The antibody Fv described here covered a patch of helices, strands and loops on a CS domain-containing protein from Aphanomyces astaci, a surface that mixes acidic side chains with glutamines and a few hydrophobic residues.

Target sequence: MARRSSAILDDAAAAYHPTDDDATAILSRAVDPSGQFGWTQTLEELYVYVPVRPRIVRKGVNVLATQSTDHHWFTVIVDTIPRVHAQLAAPVQCALLDWEIAAQKESSPFYTRAVLATSTGPSMEVCITLVKQAPARWGSLFS

Starting design: VH: EVQLQQSGAELVRPGALVKLSCKASGFTLYRYVLHWVKQRPEQGLEWIGWILVYRDKTIYDPRFRGKASITADTSSNTAYLQLSSLTSEDAAVYYCATSKGYLSLIMSYWGQGTTLTVSA VL: DIQMTQSPSSLFASLGGKVTITCKASQDIGKSLAWFQHKPGKGPRLLIHYASTLQPGIPSRFSGSGSGRDYSFSISNLEPEDIATYYCLQYGDLSTFGGGTKLEIK

Computed backbone of the complex, before any changes:
């Protein structure tokens, strides 16, 4: 039987069992002090945002998450320059990594409504989705 | 109770097309990774691909590109495997499998399998 | 793509004994490795994921270990119900089953 949104978890001794609405809830958002990236998360997913120049093309972007026993490298290269290269705080399911180039939206930690009228073009970002190996809130993106 | 209920055995001719189904119950397929796996008689298991409906994403082993097409219908909570241009090499048992949790590649639950026979 | 080499292809063992099956990946898969039991007429059964994590309800006589490219699976205190074919699966990049190991008990 397919699960409906009306079910509520009430067993305090049992593991948390999210609904579809809980699975999409944004648990946190942050912009790195360097300004090189921002990120948000749900219980199951990480969304990473890397600002890029307006005319960026897909060939100019490389996004990698390394499936390795000892290291959980996450790398974003834009126009041959490493914008992000660090160890993820915990393992992810690398086969489910996805990304796109998109205009900045309200979902981005970089979004600000106040500057849209004066912009000379849309703010563009590499928007990356990572899937956590174990659902949990991460205190930081990187270790 | 999580269950995957697969369609019944199929007997088809070479060159034909067949569509196998896998109905999920006890969970909504939308956010779960659903896999298809082939098992030939006296052969090993071969992974065909998976679908993740909420992303409208399907991924295939290169050996099955052009042979297999994986789709799903959220209104019936059913995934499908379509096989085209059938040959004797496609005669096999086909399984669907899914995870216990959202967005997991782990094949925790398996359907009972569907036997496909290809004969002239 | 990642290739998986599973050894041995078949085993004969005694009740109460121990067997070990290995899988070697063509590259580091970061413990993204599962072990399955497959019996005729039934769907495969997940035993272990993430190289060593035992699924709920699976007896502790089943175990897995390994890292990098090299992984092992063991069954101790063999019972008649353990007669099956066993497969490893890497799920770090696409997914690839090993060739399988048919276990028979004398």
């Amino acid at each position: 039987m397919a699960r409906r949104s009306s079910a509520i978890l009430d067993d305090a001794a049992a593991a948390y069992h999210p609904t579809d609405d809980d699975a999409t809830a944004i648990l946190s958002r942050a912009v790195d002090p360097s300004g090189q990236f921002g990120w948000t998360q749900t219980l199951e997913e990480l969304y990473v945002y890397v600002p890029v120049r307006p005319r960026i093309v897909r060939k100019g972007v490389n996004v990698l998450a390394t499936q390795s026993t000892d290291h959980h490298w996450f790398t974003v290269i834009v126009d041959t320059i490493p914008r992000v290269h660090a160890q993820l705080a915990a393992p992810v399911q690398c086969a489910l990594l996805d990304w796109e180039i998109a205009a900045q939206k309200e979902s981005s930690p970089f979004y600000t409504r106040a500057v849209l009228a004066t912009s000379t073009g849309p703010s563009m970002e590499v928007c990356i989705t990572l899937v956590k190996q174990a659902p949990a809130r991460w205190g930081s993106l990187f270790s | 109770e999580v269950q995957l209920q697969q369609s019944g055995a199929e007997l088809v001719r070479p060159g034909a097309l067949v569509k196998l189904s896998c109905k999920a119950s006890g969970f909504t397929l939308y956010r779960y990774v659903l896999h298809w796996v082939k098992q030939r008689p006296e052969q090993g298991l071969e992974w065909i691909g998976w679908i993740l409906v909420y992303r409208d994403k399907t991924i295939y082993d290169p050996r099955f590109r052009g042979k297999a097409s994986i789709t799903a219908d959220t209104s019936s909570n059913t995934a499908y495997l379509q096989l085209s241009s059938l040959t004797s090499e496609d005669a096999a048992v086909y399984y669907c499998a899914t995870s216990k949790g959202y967005l997991s590649l782990i094949m925790s639950y398996w359907g009972q399998g569907t036997t496909l026979t290809v004969s002239a | 793509d990642i290739q998986m080499t599973q050894s041995p292809s078949s085993l004969f063992a005694s009740l109460g004994g121990k067997v070990t099956i290995t899988c070697k990946a063509s590259q580091d898969i970061g413990k993204s490795l599962a072990w399955f039991q497959h019996k005729p007429g039934k769907g495969p059964r997940l035993l272990i994921h993430y190289a060593s994590t035992l699924q709920p309800g699976i007896p502790s006589r089943f175990s897995g270990s390994g890292s990098g490219r090299d992984y092992s699976f063991s069954i101790s205190n063999l019972e008649p119900e353990d007669i099956a074919t066993y497969y490893c699966l890497q799920y770090g990049d696409l997914s690839t089953f090993g060739g399988g190991t048919k276990l028979e008990i004398k």

All structures were computed, and each effect came from comparing predicted interfaces, with nothing measured. Numbering is sequential along each chain rather than by an antibody scheme. Binder residues are labelled heavy or light, and all others belong to the target.

At the start, heavy R31, heavy Y54 and heavy R55 converged on target E45, while heavy K57 paired with D98. Heavy W50 and heavy L105 lay against L96, and the CDR-H3 backbone hydrogen-bonded to Q93. The light chain covered Q67 to T69 and Q133.

## Mutant 1

Heavy L103S + light I29L + light G30N came out behind the starting design in the prediction. Heavy L103 had rested against E45 and bonded to Q93 through its backbone, while both light residues had only grazed the region around Q67. The mutant could not be placed reliably. Losing leucine's bulk is a plausible cause, though the changes were not tested separately.

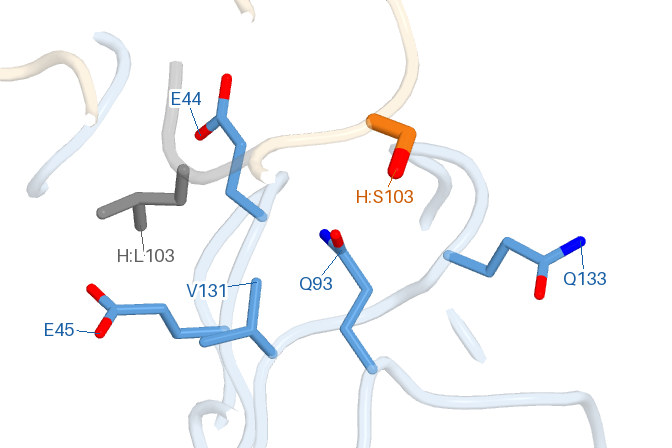
Heavy L103S, laid onto the earlier pose, with the old side chain in gray, the new one in orange and target E44, E45 and Q93 in blue. Each close-up shows one of several predicted models, with close polar atoms joined by dashes; the text counts only contacts that most of the models share.

## Mutant 2

Heavy K57R left the modelled interface about level, so the starting design stayed. Lysine had formed a salt bridge with D98. Arginine instead lay against D98 and hydrogen-bonded to the backbone of L96 and L97. Its broad guanidinium group suits backbone carbonyls, but here the gain and loss apparently cancelled.

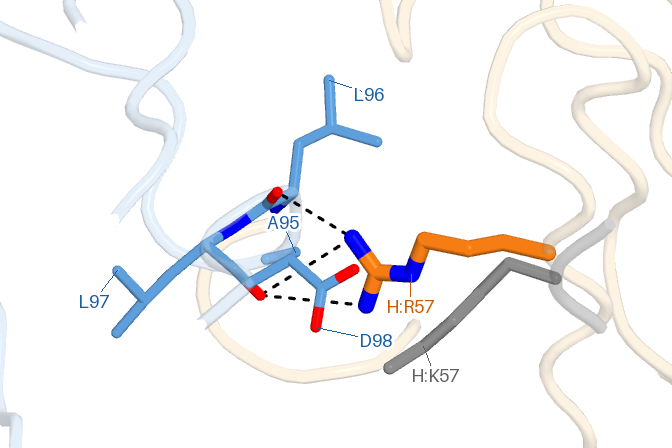
Heavy K57R beside target L96, L97 and D98.

## Mutant 3

With heavy K57R + heavy G101R + light G92N, the modelled interface improved, and this became the best design so far. Heavy R57 now combined its bonds to the L96 and L97 backbone with a salt bridge to D98. Where glycine had made no lasting contact, heavy R101 reached L9 and P135 and bonded to the Q133 backbone. Light N92 turned a glancing contact into a backbone-to-backbone hydrogen bond with A95. Since heavy K57R alone was neutral, the gain probably required one or both of the other changes.

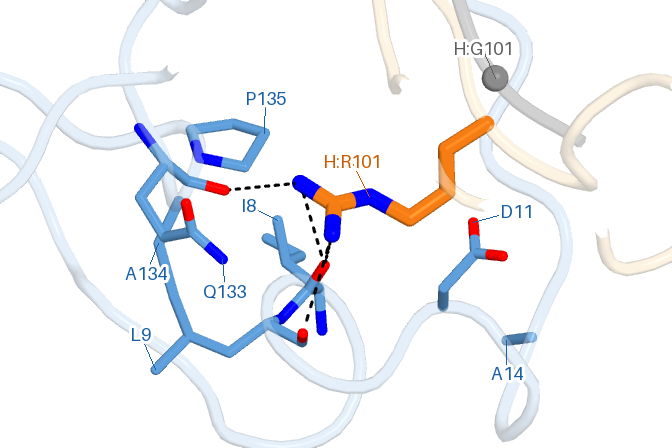
Heavy G101R among target L9, Q133, A134 and P135.

## Mutant 4

The modelled interaction got much weaker with heavy Y32H + heavy L52F + heavy L105G. Heavy Y32 had hydrogen-bonded to H17, heavy L52 had brushed L96, and heavy L105 had covered A95 and L96 while its backbone bonded to Q93. No dependable pose emerged. Glycine may have stripped away packing and loosened the loop, though either other change could share responsibility.

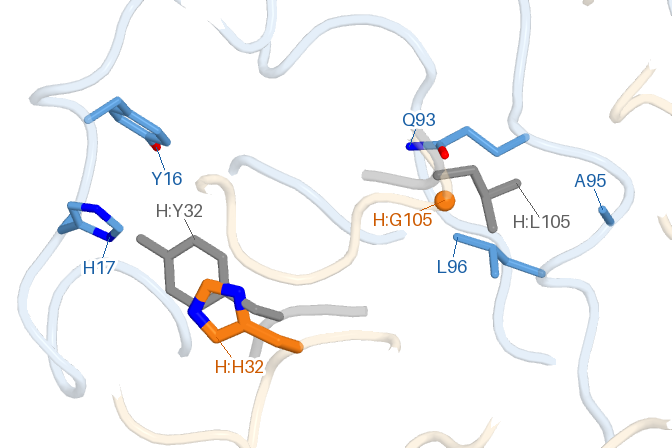
Heavy L105G and heavy Y32H with target H17, Q93, A95 and L96.

## Mutant 5

Heavy S99T + light T53L + light L54I fell behind in the prediction. Heavy S99 had only skimmed D11, and neither light residue had held a steady contact. The mutant's placement was uncertain, and the contacts do not explain the loss.

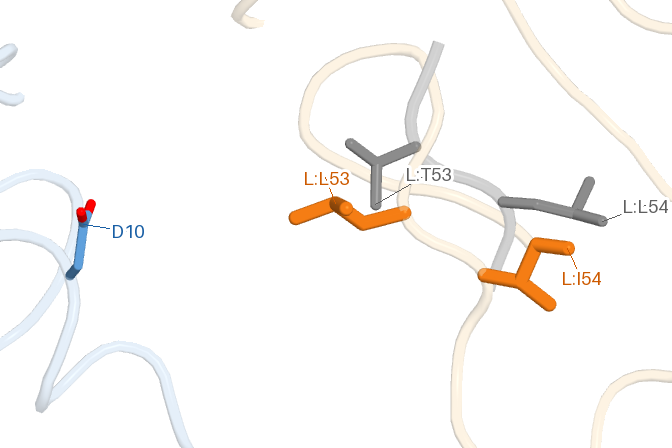
Light T53L and light L54I with target D10.

## Mutant 6

The modelled interface deteriorated with heavy S104A + heavy I106L + light Q55S. Heavy position 104 grazed Q93 before and after, heavy position 106 lost a faint touch on D11, and light position 55 remained without a steady partner. Such small differences offer no clear reason for the result.

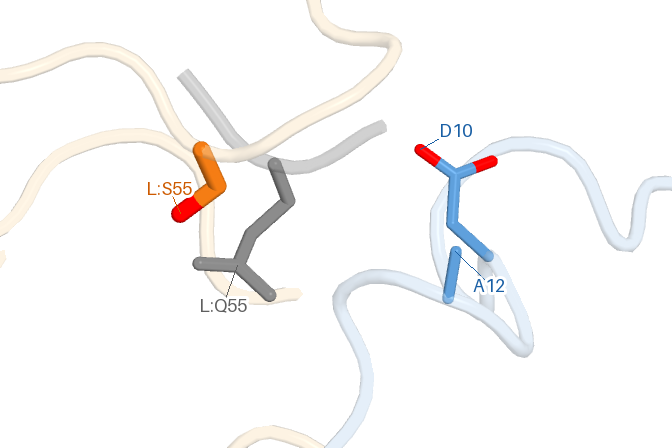
Light Q55S with target D10 and A12.

## Mutant 7

Heavy R31Y + heavy Y54F + light N92Y came out far behind in the prediction. In the best design so far, heavy R31 formed a salt bridge with D20, heavy Y54 hydrogen-bonded to E45 and Y47, and light N92 paired with the A95 backbone. The mutant had no trustworthy pose. Removing a positive charge and a hydroxyl from an acidic patch probably hurt, and the bulkier light-chain residue may have added to the cost.

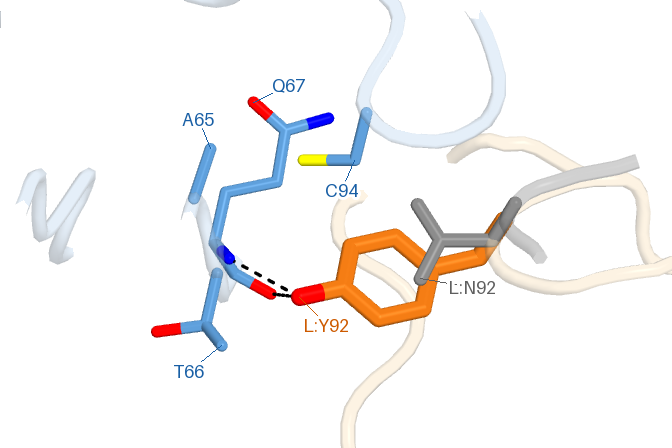
Light N92Y near target A65, T66, Q67 and C94.

## Mutant 8

With heavy V33L + heavy Y102P + light K31L, the modelled interaction got much stronger, and all three changes were carried forward. Heavy L33 packed against L96, which the shorter valine had barely reached. Light L31 met T69, where lysine had found no steady partner. Heavy P102 kept contact with P18 but gave up tyrosine's packing on H17 and E44 and its bond to the P18 backbone.

Nearby, heavy R31 gained a salt bridge to E44, heavy L103 also reached E44, and heavy R101 met Y16. Proline may have reshaped the loop and freed E44 for these neighbours, but no single change can be credited.

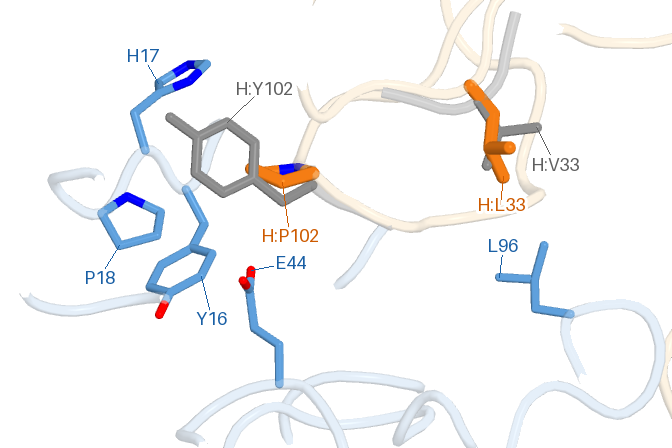
Heavy Y102P and heavy V33L with target Y16, H17, P18, E44 and L96.

## Mutant 9

Heavy Y32N finished about even in the prediction and was not kept. Asparagine lost tyrosine's hydrogen bond to H17, and heavy R101 slipped off Y16. Both contacts therefore seemed dispensable, a reminder that a visible hydrogen bond need not contribute much.

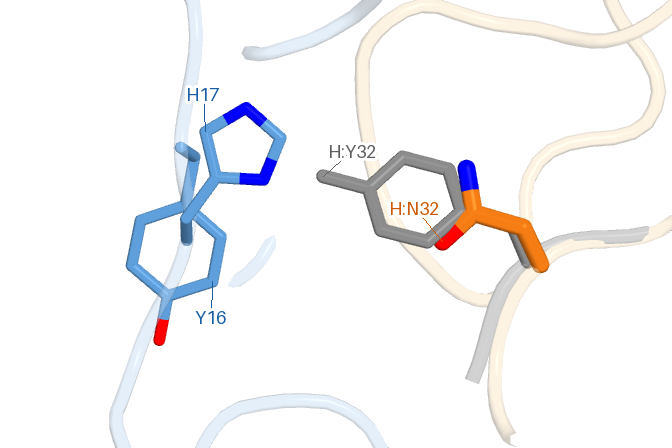
Heavy Y32N beside target Y16 and H17.

## Mutant 10

Heavy Y32R + heavy I106D + light N92S weakened the modelled interaction. Heavy R32 lost the H17 bond, and heavy position 106 had no steady contact either way. Light S92 merely brushed C94 and A95, losing the backbone bond, while heavy Y54 stopped packing against E45. As the H17 bond had already appeared expendable, these other losses or the new charges are likelier causes.

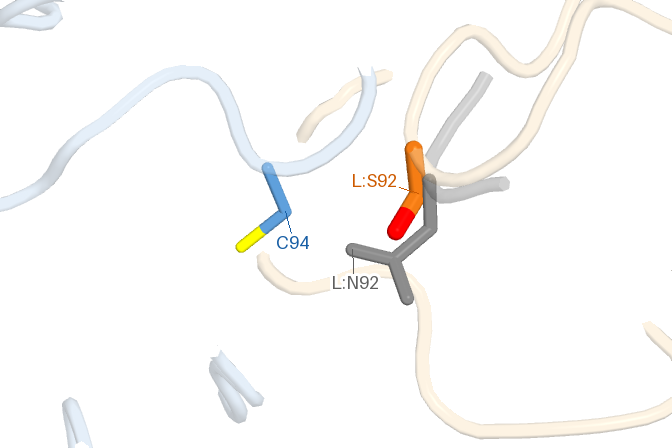
Light N92S beside target C94.

## Mutant 11

The modelled interface deteriorated sharply with heavy R101H + heavy L105Q + heavy S108T. Histidine kept none of arginine's contacts with Y16, P135 and the Q133 backbone. Heavy Q105 retained its backbone bond to Q93 and its contact with L96 but no longer packed against Q93. Heavy position 108 stayed out of contact, and heavy L103 left E44. Shorter reach at heavy 101 and added polarity at heavy 105 may both have mattered.

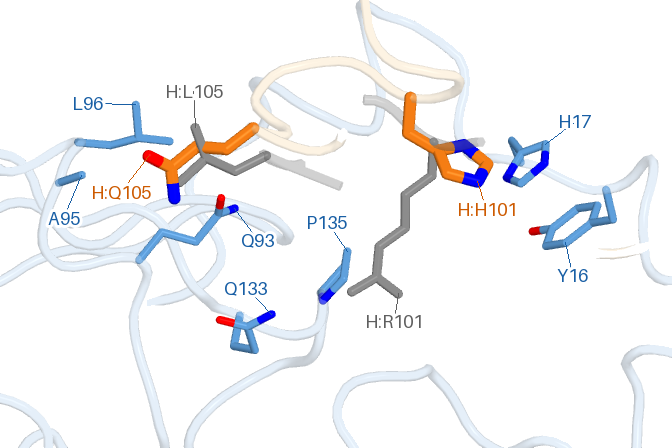
Heavy R101H and heavy L105Q with target Y16, Q93, L96, Q133 and P135.

## Mutant 12

Heavy Y54N + heavy R55L + light Y50L ended far behind in the prediction. Both heavy positions let go of E45: heavy N54 bonded to D98 instead, and heavy L55 only grazed L97 and D98. The binder shifted, and light position 50 moved from Q133 to L43, E44 and P135. The heavy R57 salt bridge, the heavy L103 contact with E44 and the light N92 backbone bond also vanished. The polar grip on E45 may have helped hold the whole binder in register.

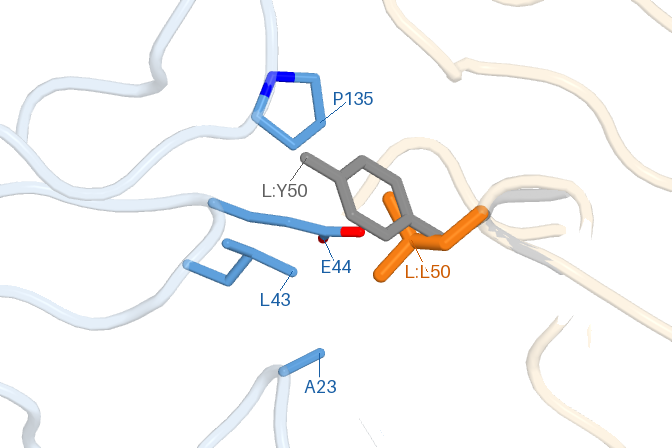
Light Y50L, with the old binder laid onto the new pose, near target L43, E44 and P135.

## Mutant 13

Light D93S came out ahead in the prediction and became the best design so far. Aspartate and serine alike only skimmed A95, and heavy R101 lost its contact with Y16, so the contacts do not account for the gain. One possibility is that removing a negative charge eased repulsion from an acidic target surface.

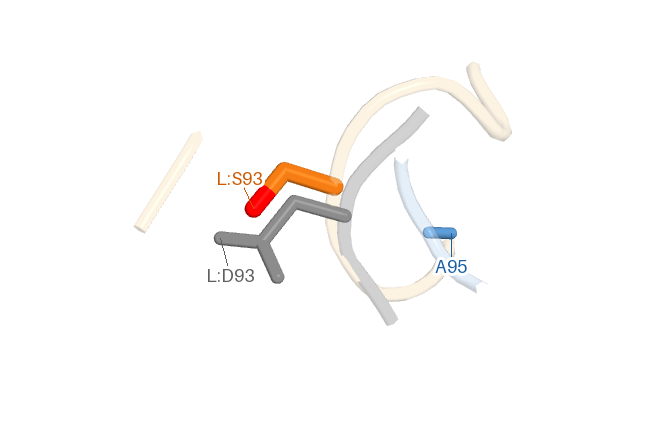
Light D93S beside target A95.

## Mutant 14

Heavy R31D + heavy W50I + heavy R57N made the modelled interaction far weaker. Heavy R31 had formed salt bridges with D20 and E44, heavy W50 had covered L96, and heavy R57 had held D98 and the adjacent backbone. No reliable pose remained. Aspartate would be expected to repel the acids, while the other changes removed a broad ring and a complementary charge.

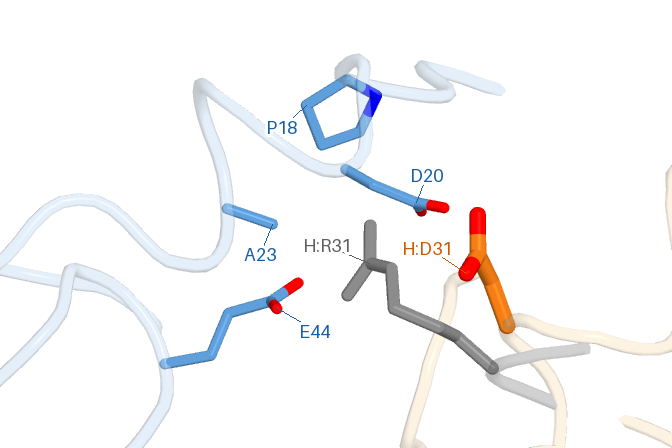
Heavy R31D, laid onto the earlier pose, with target P18, D20, A23 and E44.

## Mutant 15

The modelled interface was essentially unchanged by light D28N, which was not carried forward. Asparagine lay against S68 just as aspartate had. The framework residues light S67 and light G68 lost their contacts with T69, suggesting that this edge of the interface had some slack.

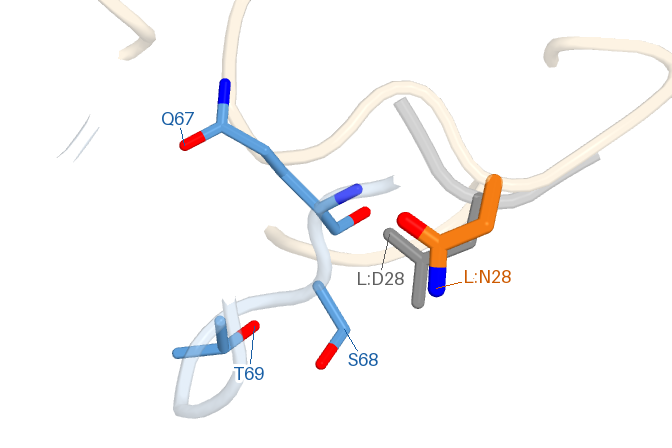
Light D28N near target Q67, S68 and T69.

## Mutant 16

With heavy L33F + light L31A + light Y50F, the modelled interface deteriorated greatly. Heavy L33 had sat against L96 and light Y50 against Q133, whereas light L31 no longer held a steady contact. The mutant could not be positioned with confidence. Phenylalanine may have overfilled a space at heavy 33 that accepted valine and leucine, but the light-chain changes cannot be excluded.

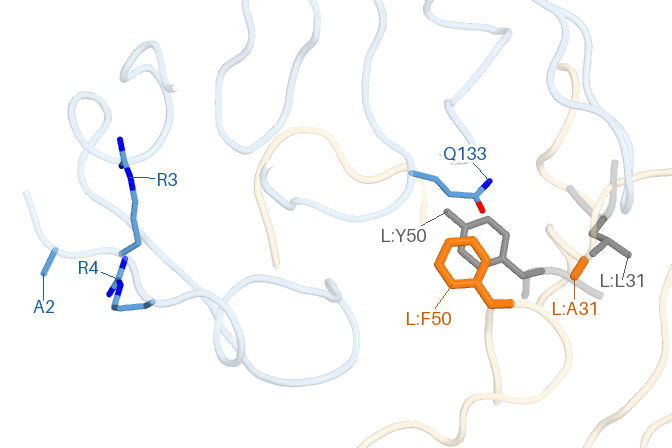
Light Y50F and light L31A with target A2, R3, R4 and Q133.

## Mutant 17

Heavy P102G + heavy L105K + light L31F fell far behind in the prediction. Heavy P102 had by then only grazed Y16 and E44, light L31 had lacked a steady partner, and heavy L105 had engaged Q93 and L96. The new pose was unreliable. Glycine may have made the loop too flexible, and lysine would have brought a charge next to hydrophobic L96.

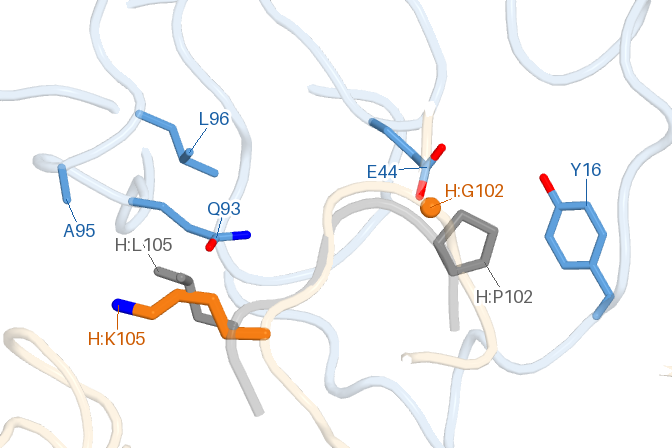
Heavy L105K and heavy P102G with target Y16, E44, Q93 and L96.

## The resulting design

Mutant 13 was the best overall, far ahead of the starting design in the prediction and with a confidently modelled interface. It carried heavy V33L + heavy K57R + heavy G101R + heavy Y102P + light K31L + light G92N + light D93S.

Final design: VH: EVQLQQSGAELVRPGALVKLSCKASGFTLYRYLLHWVKQRPEQGLEWIGWILVYRDRTIYDPRFRGKASITADTSSNTAYLQLSSLTSEDAAVYYCATSKRPLSLIMSYWGQGTTLTVSA VL: DIQMTQSPSSLFASLGGKVTITCKASQDIGLSLAWFQHKPGKGPRLLIHYASTLQPGIPSRFSGSGSGRDYSFSISNLEPEDIATYYCLQYNSLSTFGGGTKLEIK

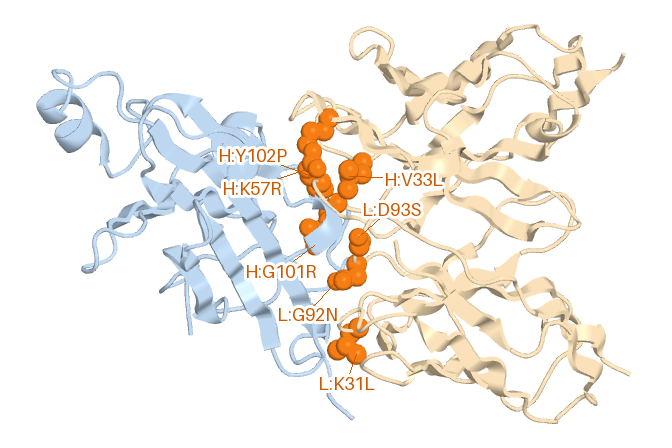
The whole final complex, with the target in pale blue, the binder in pale orange and side chains that differ from the start as orange spheres.

## What this target wants

The predictions favored positive charges and hydrogen-bond donors facing the target's acids: heavy R31 at D20 and E44, heavy Y54 and heavy R55 at E45, and heavy R57 at D98 and the neighbouring backbone. Around L96 they favored a hydrophobic cluster of heavy L33, heavy W50 and heavy L105.

In CDR-H3, the preferred combination was a long arginine at heavy 101 reaching Q133 and P135, proline at heavy 102, and leucines at heavy 103 and 105 whose backbones bonded to Q93. The favored light chain placed light Y50 against Q133 and light N92 along the A95 backbone, with serine preferred over aspartate at light 93, the only gain traced to a single change.

The predictions argued against stripping charges or donors from the acidic patch and against shrinking the hydrophobic residues or making them polar. Every mutant that replaced heavy L105 fell far behind, although, like most of these lessons, that rests on changes made in groups. Heavy 32 and light 28 were more forgiving, each accepting asparagine with little predicted effect.